# Side-chain swaps in an antibody Fv modelled against a PqqD family chaperone

A lone phenylalanine stood out in the target site, set on a helix in a surface otherwise rich in leucine and glutamate. It belonged to the HPr-rel-A system PqqD family peptide chaperone of a Leptospiraceae bacterium.

Target sequence: MSYSYLKNLAFSDSGFLFDPGTGSTYTVNETGLFILNLLKINKEQNEIIQLLLEEYETTKEQAERDFSDLIIQLKSLRLIK

Starting antibody Fv: VH: DVQLQESGPSLVKPSQTLSLTCSVTGDSVTSGVWSWIRKFPGNRLEYMGYVYQEGDTTYNPSLKSRISITRDTSKNQYYLDLNSVTTEDTATYYCANKAGRYWGQGTLVTVSA VL: DIVLTQSPATLSVTPGNSVSLSCRASQSVIYFLHWYQQKSHESPRLLIKAAKTLMSGIPSRFSGSGSGTDFTLSINSVETEDFGMYFCQQVIELPSTFGGGTKLEIK

The two are predicted to dock like this:
């Protein structure tokens, strides 16, 4: 899974994303922004899940679901392959 | 409401094992991440490690040969065992959860002959 | 390990004045930086997560700013209850690490 295109996005700390290549905008919630910033610096899924567990009131299963849901959404938006 | 409380000895001799208990109320130790942090004299904080949902652990590499974090889900407690202590392990030990939102009161452990 | 350097080590202030506390990281932590307050004989209290997000129940005179390597905790109009130690913590790299702290004391 390549996340290199995410480096082209402009991120705000409020979860607003802008793609200057397409002019498109997107929004993500707080956990989505957390995951995206870690994907952008090439953290692996297991490491991201551990960091979510340290930072949020969540379970391993919910963190894995949140990660999966974000990946599906990014694929549907063609921001990853 | 989540509450954490440390218990254990306040004095441990060098080369012995430091053993502490964190008692948790208001949440299950099978849910989330349950940590140990210590504060040395001089106000230096060190993240020691944690245990989470299936008993998996992550330890600070500086401690990994000496540290064990375990839990007892029937008592809703989790534990710190730190082997082969020296006077450099003298610190206030805290249990904590949920990215530092909930902390115990801390317990001072002195390592002295 | 990521080293967090807090300055000054001690900050003396008269109540009613405003202060800024610095935390600098040895490498970028993006915004994965938390601030804690610890008063005498108390456990640490999480004030701000993710550089800028004020925790529920924390007075609005506290605010956080910065990203990357340079972070600031600001206290507008310091009150007598604010004296104590302040720590930053990075949460981007395992193991998490803390700064050496800033002591806020009465001038």
């Amino acid at each position: 899974m390549s996340y290199s295109y995410l480096k082209n996005l402009a991120f705000s700390d409020s979860g607003f994303l802008f793609d200057p290549g397409t002019g498109s905008t997107y929004t993500v919630n707080e956990t989505g922004l957390f995951i995206l910033n870690l994907l952008k610096i090439n953290k692996e899924q297991n490491e991201i899940i551990q960091l979510l567990l340290e930072e949020y009131e969540t379970t391993k299963e919910q963190a894995e679901r949140d990660f999966s849901d974000l990946i599906i959404q990014l694929k549907s938006l063609r921001l990853i392959k | 409401d989540v509450q954490l409380q440390e218990s254990g000895p306040s004095l441990v001799k060098p080369s012995q094992t430091l053993s502490l208990t964190c008692s948790v109320t208001g949440d299950s130790v099978t849910s989330g991440v349950w940590s140990w942090i210590r504060k040395f004299p001089g106000n230096r904080l060190e993240y020691m490690g944690y245990v989470y949902q299936e008993g998996d652990t992550t330890y600070n590499p500086s401690l990994k040969s000496r540290i064990s974090i375990t839990r007892d889900t029937s008592k809703n407690q989790y534990y710190l065992d730190l082997n082969s202590v020296t006077t450099e392990d003298t610190a206030t030990y805290y249990c904590a959860n949920k990215a530092g939102r909930y902390w115990g009161q801390g317990t001072l452990v002195t390592v002295s002959a | 390990d990521i080293v967090l350097t807090q300055s000054p080590a001690t900050l003396s202030v008269t109540p009613g004045n405003s202060v800024s506390l610095s935390c600098r990281a040895s490498q970028s932590v993006i915004y994965f930086l938390h601030w804690y307050q610890q008063k005498s004989h108390e456990s640490p209290r999480l004030l701000i997560k993710a550089a800028k997000t004020l925790m529920s129940g924390i007075p609005s005179r506290f605010s956080g700013s910065g990203s990357g390597t340079d972070f600031t905790l600001s206290i507008n109009s310091v009150e007598t209850e604010d004296f104590g130690m302040y720590f930053c913590q990075q949460v981007i790299e395992l193991p998490s690490t803390f700064g050496g702290g800033t002591k806020l004391e009465i001038k």

A script chose one swap per round and applied it to the running best. Binder residues are labelled heavy or light, and numbering is sequential along each chain. All structures and binding outcomes here were computed, not measured.

## Round 1: heavy Tyr52→Trp

This swap enlarged an aromatic residue in CDR-H2. The starting design could not be placed reliably on the target, so the tyrosine had no known partners. Predicted binding with tryptophan was likely worse than that of the running best. The variant's placement was also uncertain, leaving the loss unexplained.

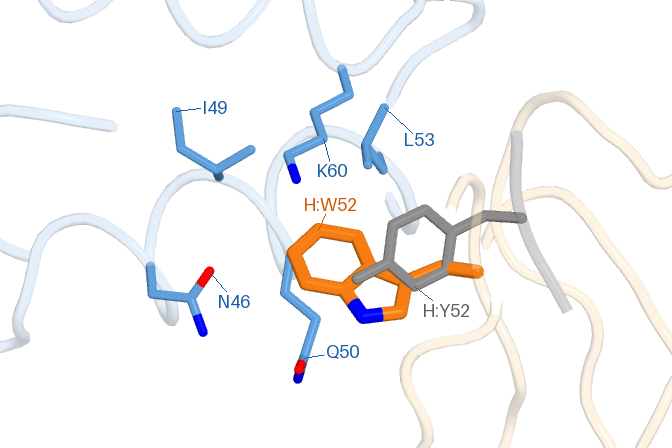
Heavy Tyr52→Trp, with the old side chain gray, the new one orange, and target Asn46, Ile49, Gln50, Leu53 and Lys60 blue. These views use one predicted model apiece and draw its polar contacts as dashes; the discussion ignores those that don't recur across predictions.

## Round 2: light Ile30→Ala

A branched CDR-L1 side chain, its contacts unknown, was trimmed to a methyl group. In the prediction, this appeared to compromise binding. Alanine offers less nonpolar surface, but no dependable pose showed whether that mattered.

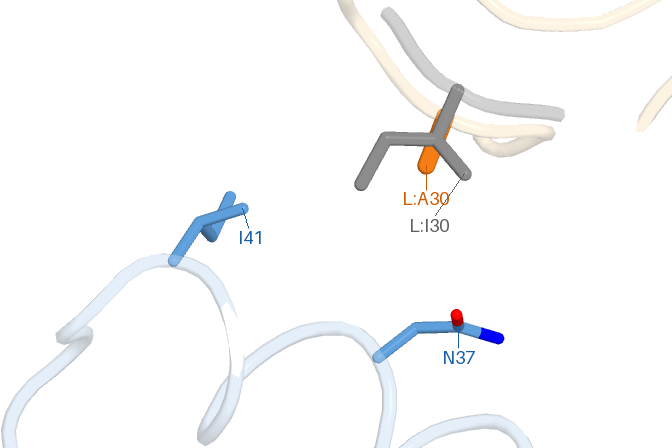
Light Ile30→Ala beside target Asn37 and Ile41.

## Round 3: heavy Tyr52→Ser

Serine kept a hydroxyl at heavy position 52 while removing the ring. The variant showed reduced predicted binding, and its pose remained unsettled. A larger and a smaller residue had now both fared worse than tyrosine in the starting design.

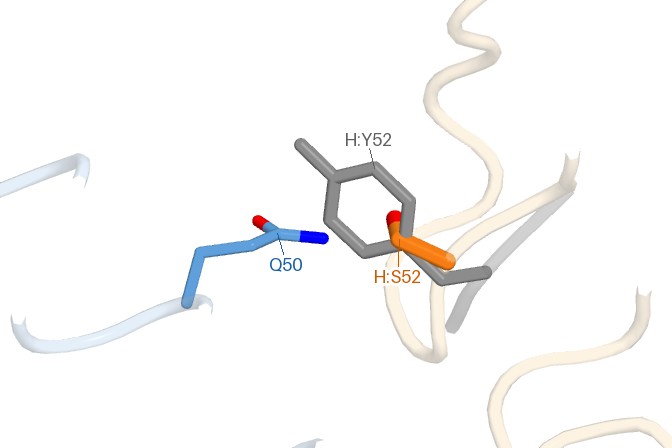
Heavy Tyr52→Ser near target Gln50, with the old binder laid onto the new pose.

## Round 4: light Tyr31→Phe

Here a CDR-L1 tyrosine with no established partners kept its ring and gave up its hydroxyl. Modelling suggested that the binder lost affinity. The hydroxyl may have served in hydrogen bonding, though the structure was too uncertain to show it.

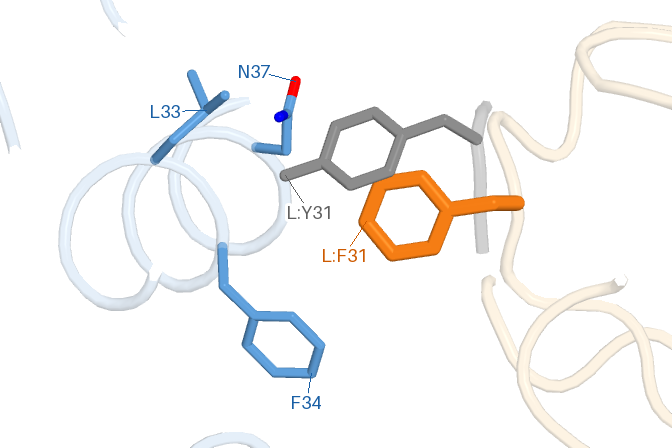
Light Tyr31→Phe beside target Leu33, Phe34 and Asn37.

## Round 5: light Ile30→Tyr

The isoleucine trimmed earlier was now exchanged for a bulky aromatic residue. The model indicated impaired binding. No contacts could be assigned, but the alanine and tyrosine results together hinted that a medium-sized aliphatic group suited this position.

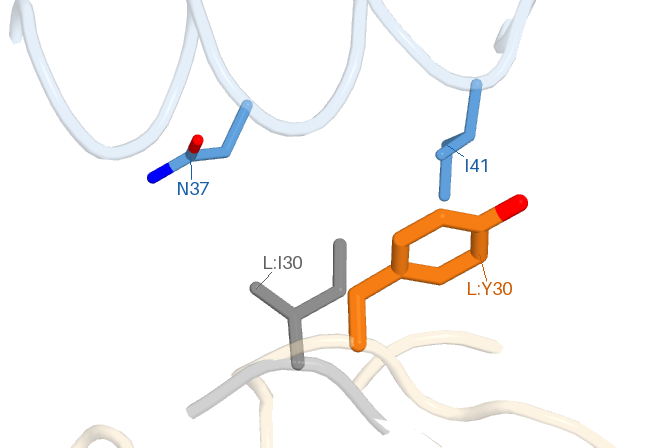
Light Ile30→Tyr beside target Asn37 and Ile41.

## Round 6: heavy Lys98→Glu

This swap reversed the charge of a CDR-H3 lysine whose partners were undefined. Computed binding was likely weaker than that of the running best. Repulsion from the glutamate-rich site was a plausible cause, although no trustworthy pose supported it.

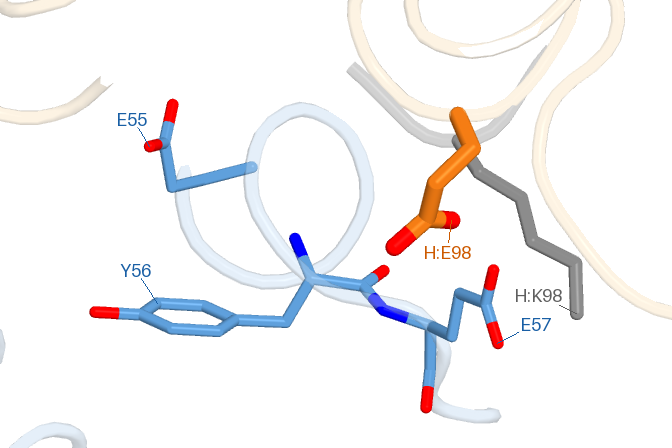
Heavy Lys98→Glu with target Glu55, Tyr56 and Glu57.

## Round 7: heavy Lys98→Arg

Arginine preserved the same lysine's positive charge and spread it over a flat guanidinium group. The swap appeared neutral in the prediction. The binder still lacked a clear placement, and the starting design remained the running best.

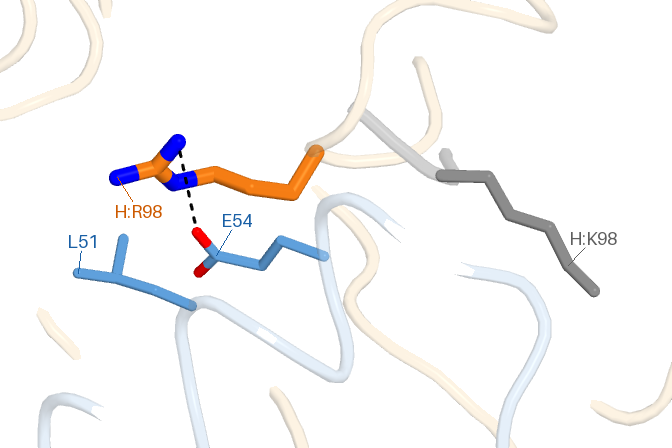
Heavy Lys98→Arg near target Leu51 and Glu54, with the old binder laid onto the new pose.

## Round 8: light Phe32→Met

A rigid CDR-L1 ring, also without assignable contacts, gave way to a flexible thioether chain. The variant showed improved predicted binding and became the running best. The complex could now be modelled with confidence, and light Met32 lay against target Phe34 and Leu38. Methionine can adapt its shape to such a nonpolar patch, which may have helped the binder settle.

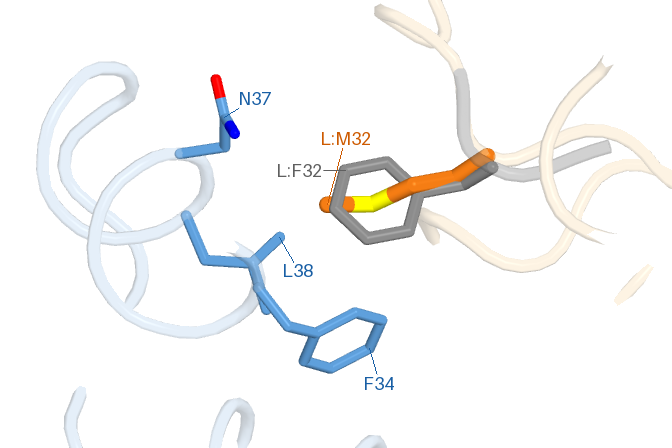
Light Phe32→Met with target Phe34, Asn37 and Leu38.

## Round 9: heavy Tyr52→Asp

Heavy Tyr52, which rested on target Leu53 in the running best, was replaced by a short acidic residue. Modelling suggested a large loss of affinity. The pose became uncertain again, perhaps because a carboxylate could not cover the leucine and this design depended on that contact.

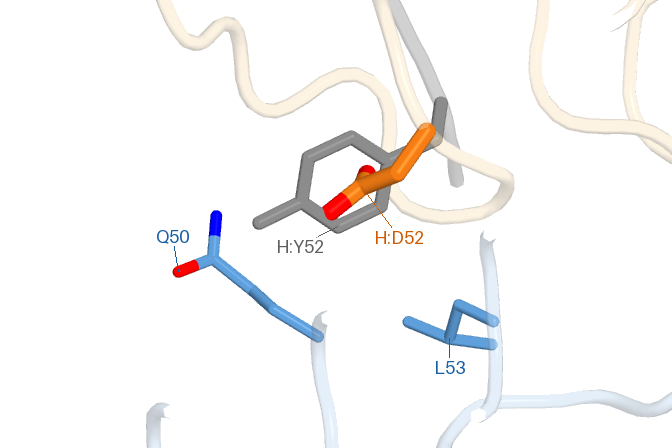
Heavy Tyr52→Asp near target Gln50 and Leu53, with the variant laid onto the earlier design's pose.

## Round 10: light Leu94→Met

Methionine replaced a CDR-L3 leucine that nestled against target Gln50 and Leu51. The model pointed to impaired binding and no longer gave a reliable placement. Both side chains are nonpolar, so leucine's branched, less flexible shape was probably what fitted here.

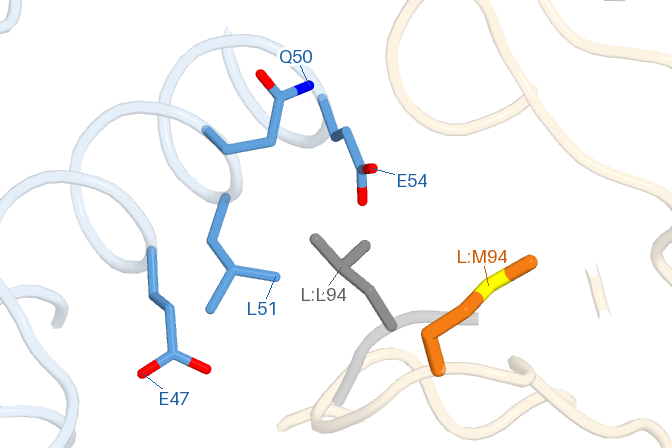
Light Leu94→Met among target Glu47, Gln50, Leu51 and Glu54.

## Round 11: heavy Lys98→Tyr

Heavy Lys98, now lying against target Glu57, was exchanged for an uncharged aromatic residue. Predicted binding was likely far worse than that of the running best. No firm pose survived. As with glutamate, the swap removed a positive charge beside an acidic stretch, and the ring's bulk may have added to the cost.

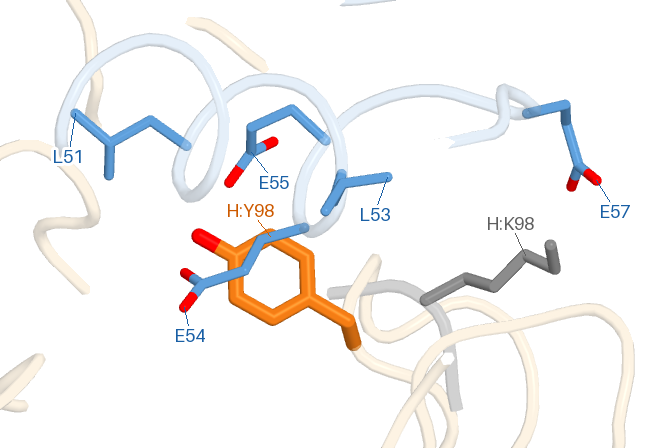
Heavy Lys98→Tyr near target Glu54, Glu55 and Glu57, with the variant laid onto the earlier design's pose.

## Round 12: heavy Gly100→Lys

A CDR-H3 glycine with no consistent target contact received a long, positively charged side chain. In the prediction, this appeared to boost binding greatly, and the swap was carried forward.

The lysine found no steady partner either. Elsewhere, heavy Tyr52 gained a hydrogen bond to target Gln50, while light Ile30 lost touch with target Ile41 and light Tyr31 with target Asn37. These shifts did not explain so large a gain. Longer-range attraction to the acidic site, or a stiffer loop without glycine, might have contributed.

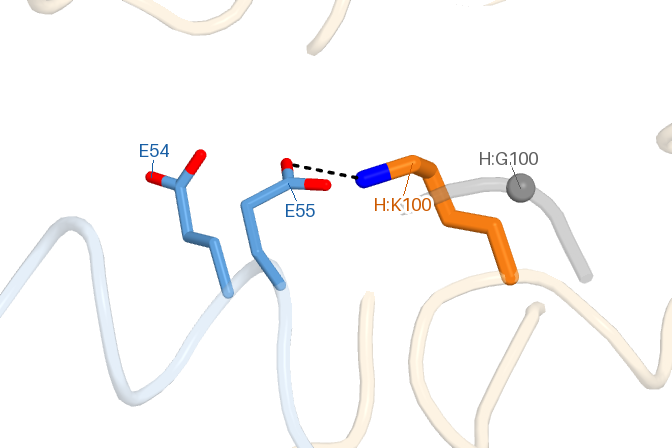
Heavy Gly100→Lys with target Glu54 and Glu55.

## Round 13: light Tyr31→Asp

Aspartate replaced a tyrosine that leaned on target Leu33 and hydrogen-bonded to the backbone of target Phe34. The variant showed reduced binding in the model. The new residue made neither contact and sat close to the like charge of target Asp13. Those penalties apparently outweighed a new contact between light Met32 and target Asn37.

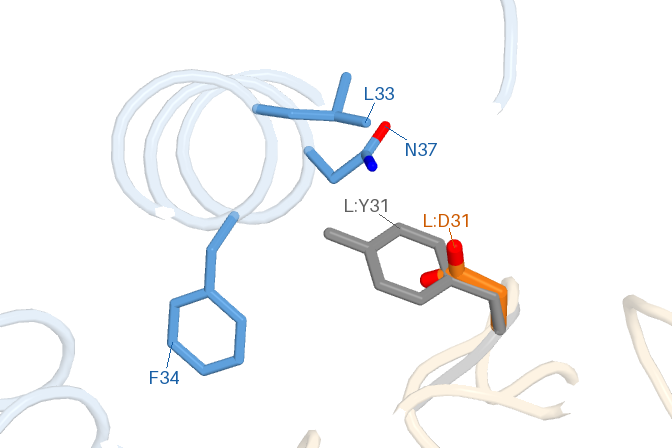
Light Tyr31→Asp beside target Leu33, Phe34 and Asn37.

## Round 14: light Glu93→Gly

This swap removed a CDR-L3 side chain that formed a salt bridge with target Lys43. Modelling suggested that the binder lost affinity. Glycine only grazed the lysine, and heavy Tyr50, Tyr52 and Thr58 all lost their hydrogen bonds to target Gln50. Light Ile30, Tyr31 and Ile92 gained packing, evidently too little to compensate. The salt bridge may therefore have helped position both chains.

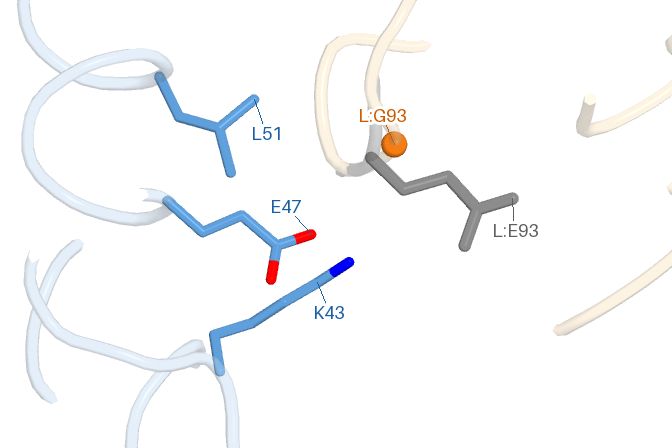
Light Glu93→Gly with target Lys43, Glu47 and Leu51.

## Round 15: heavy Lys98→Arg

Arginine was tried again, now in a design carrying light Met32 and heavy Lys100, where heavy Lys98 had no stable partner. The model indicated improved binding, and the variant became the running best. Heavy Arg98 formed salt bridges with target Glu54 and Glu55, a pairing suited to its broad guanidinium group. The same swap had been neutral in round 7, so its benefit probably required a binder already seated near those glutamates.

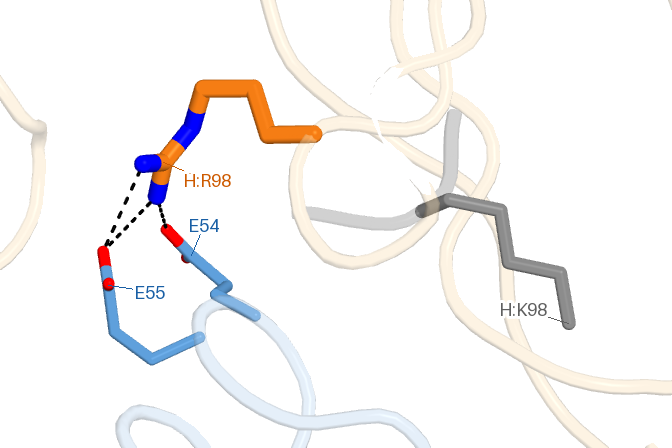
Heavy Lys98→Arg near target Glu54 and Glu55, with the old binder laid onto the new pose.

## Round 16: heavy Tyr52→Asp

Aspartate again replaced heavy Tyr52, which by now hydrogen-bonded to target Gln50 as well as touching target Leu53. Predicted binding was likely equal to that of the running best, and tyrosine was kept.

The aspartate made no lasting contact, but its neighbours rearranged. Heavy Tyr47 took over from heavy Tyr50 in bonding to target Glu54. Heavy Gln53 released target Lys60, which formed a salt bridge with heavy Glu54 instead. Such alternatives may have let this interface absorb a swap that was very costly in round 9.

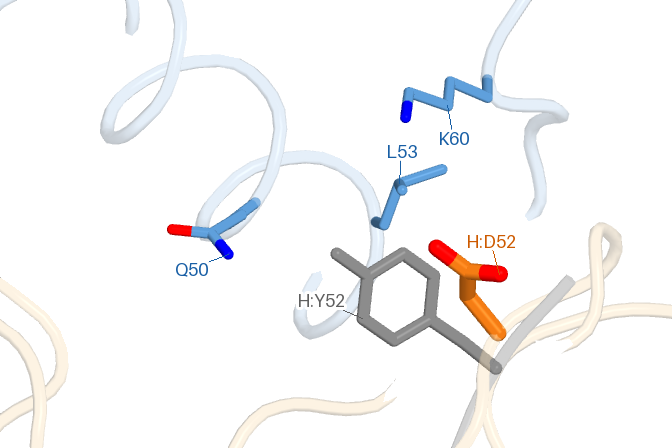
Heavy Tyr52→Asp with target Gln50, Leu53 and Lys60.

## Round 17: light Pro95→Ile

Isoleucine replaced a CDR-L3 proline that had no persistent contact with the target. The swap appeared to boost computed binding and was carried forward.

Isoleucine did not engage the target steadily either. However, heavy Tyr47 gained a hydrogen bond to target Glu54, heavy Tyr52 settled against target Gln50, and heavy Ala99 met target Glu57. Heavy Gln53 lost its bond to the backbone of target Lys60, and light Val91 left target Glu55. The benefit was presumably indirect: removing proline's backbone constraint may have adjusted how the two chains met the target.

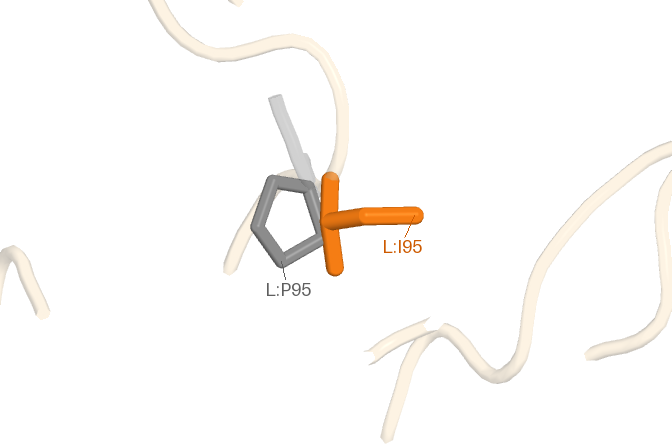
Light Pro95→Ile, with no target residue close enough to be drawn.

## Round 18: light Met32→Phe

The original phenylalanine was restored in place of the methionine covering target Phe34 and Leu38. The variant showed essentially unchanged predicted binding, so methionine stayed. The ring reached both residues and target Asn37, while heavy Tyr50 lost its hydrogen bond to target Glu54. Methionine's earlier advantage thus seemed to depend on the rest of the design.

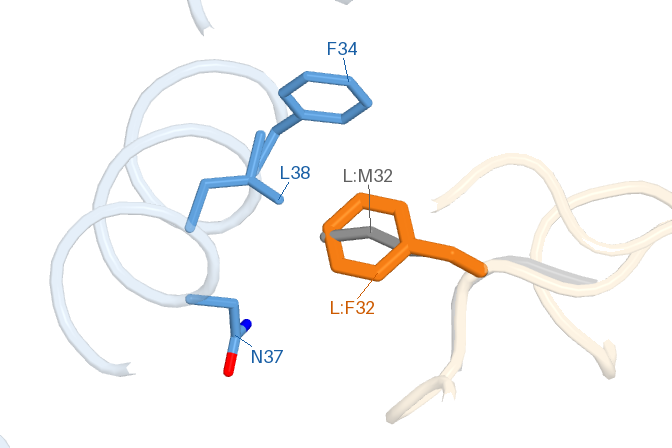
Light Met32→Phe with target Phe34, Asn37 and Leu38.

## Light Phe32→Met + heavy Gly100→Lys + heavy Lys98→Arg + light Pro95→Ile

The design from round 17 was the best overall. Its interface was modelled with confidence, and its predicted binding was far better than that of the start.

Final sequence: VH: DVQLQESGPSLVKPSQTLSLTCSVTGDSVTSGVWSWIRKFPGNRLEYMGYVYQEGDTTYNPSLKSRISITRDTSKNQYYLDLNSVTTEDTATYYCANRAKRYWGQGTLVTVSA VL: DIVLTQSPATLSVTPGNSVSLSCRASQSVIYMLHWYQQKSHESPRLLIKAAKTLMSGIPSRFSGSGSGTDFTLSINSVETEDFGMYFCQQVIELISTFGGGTKLEIK

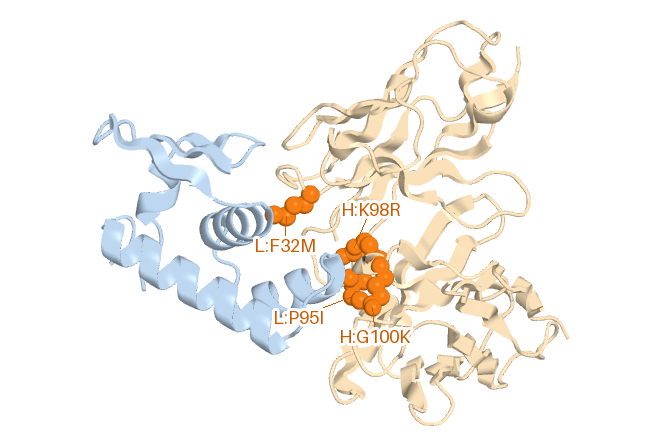
The whole final complex, with the target pale blue, the binder pale orange, and side chains that differ from the start as orange spheres.

## What this target wanted from a binder

The predictions favoured positive charge in CDR-H3, facing target Glu54, Glu55 and Glu57. Arginine at heavy 98 bridged the first two, and lysine at heavy 100 lay against the third in the final model. Complementary charges recurred elsewhere, with light Glu93 pairing with target Lys43, and the untested light Lys49 and Lys52 with target Glu30 and Asp13, respectively.

Along the target's helices, the models favoured fitted nonpolar side chains: isoleucine at light 30 against target Ile41, methionine or, in the improved design, phenylalanine at light 32 against target Phe34 and Leu38, and leucine at light 94 against target Leu51. Tyrosine suited light 31, where it combined packing with a hydrogen bond. Heavy Tyr47, Tyr50, Tyr52 and Thr58 supplied a hydrogen-bond network around target Gln50 and Glu54, and isoleucine was preferred to proline at light 95 despite having no steady contact.

The predictions argued against removing the positive charge at heavy 98, putting an acid at light 31 near target Asp13, stripping the side chain from light 93, or reshaping light 30 and 94. No replacement improved on heavy Tyr52, and its loss was tolerated only once the rest of the modelled interface had strengthened.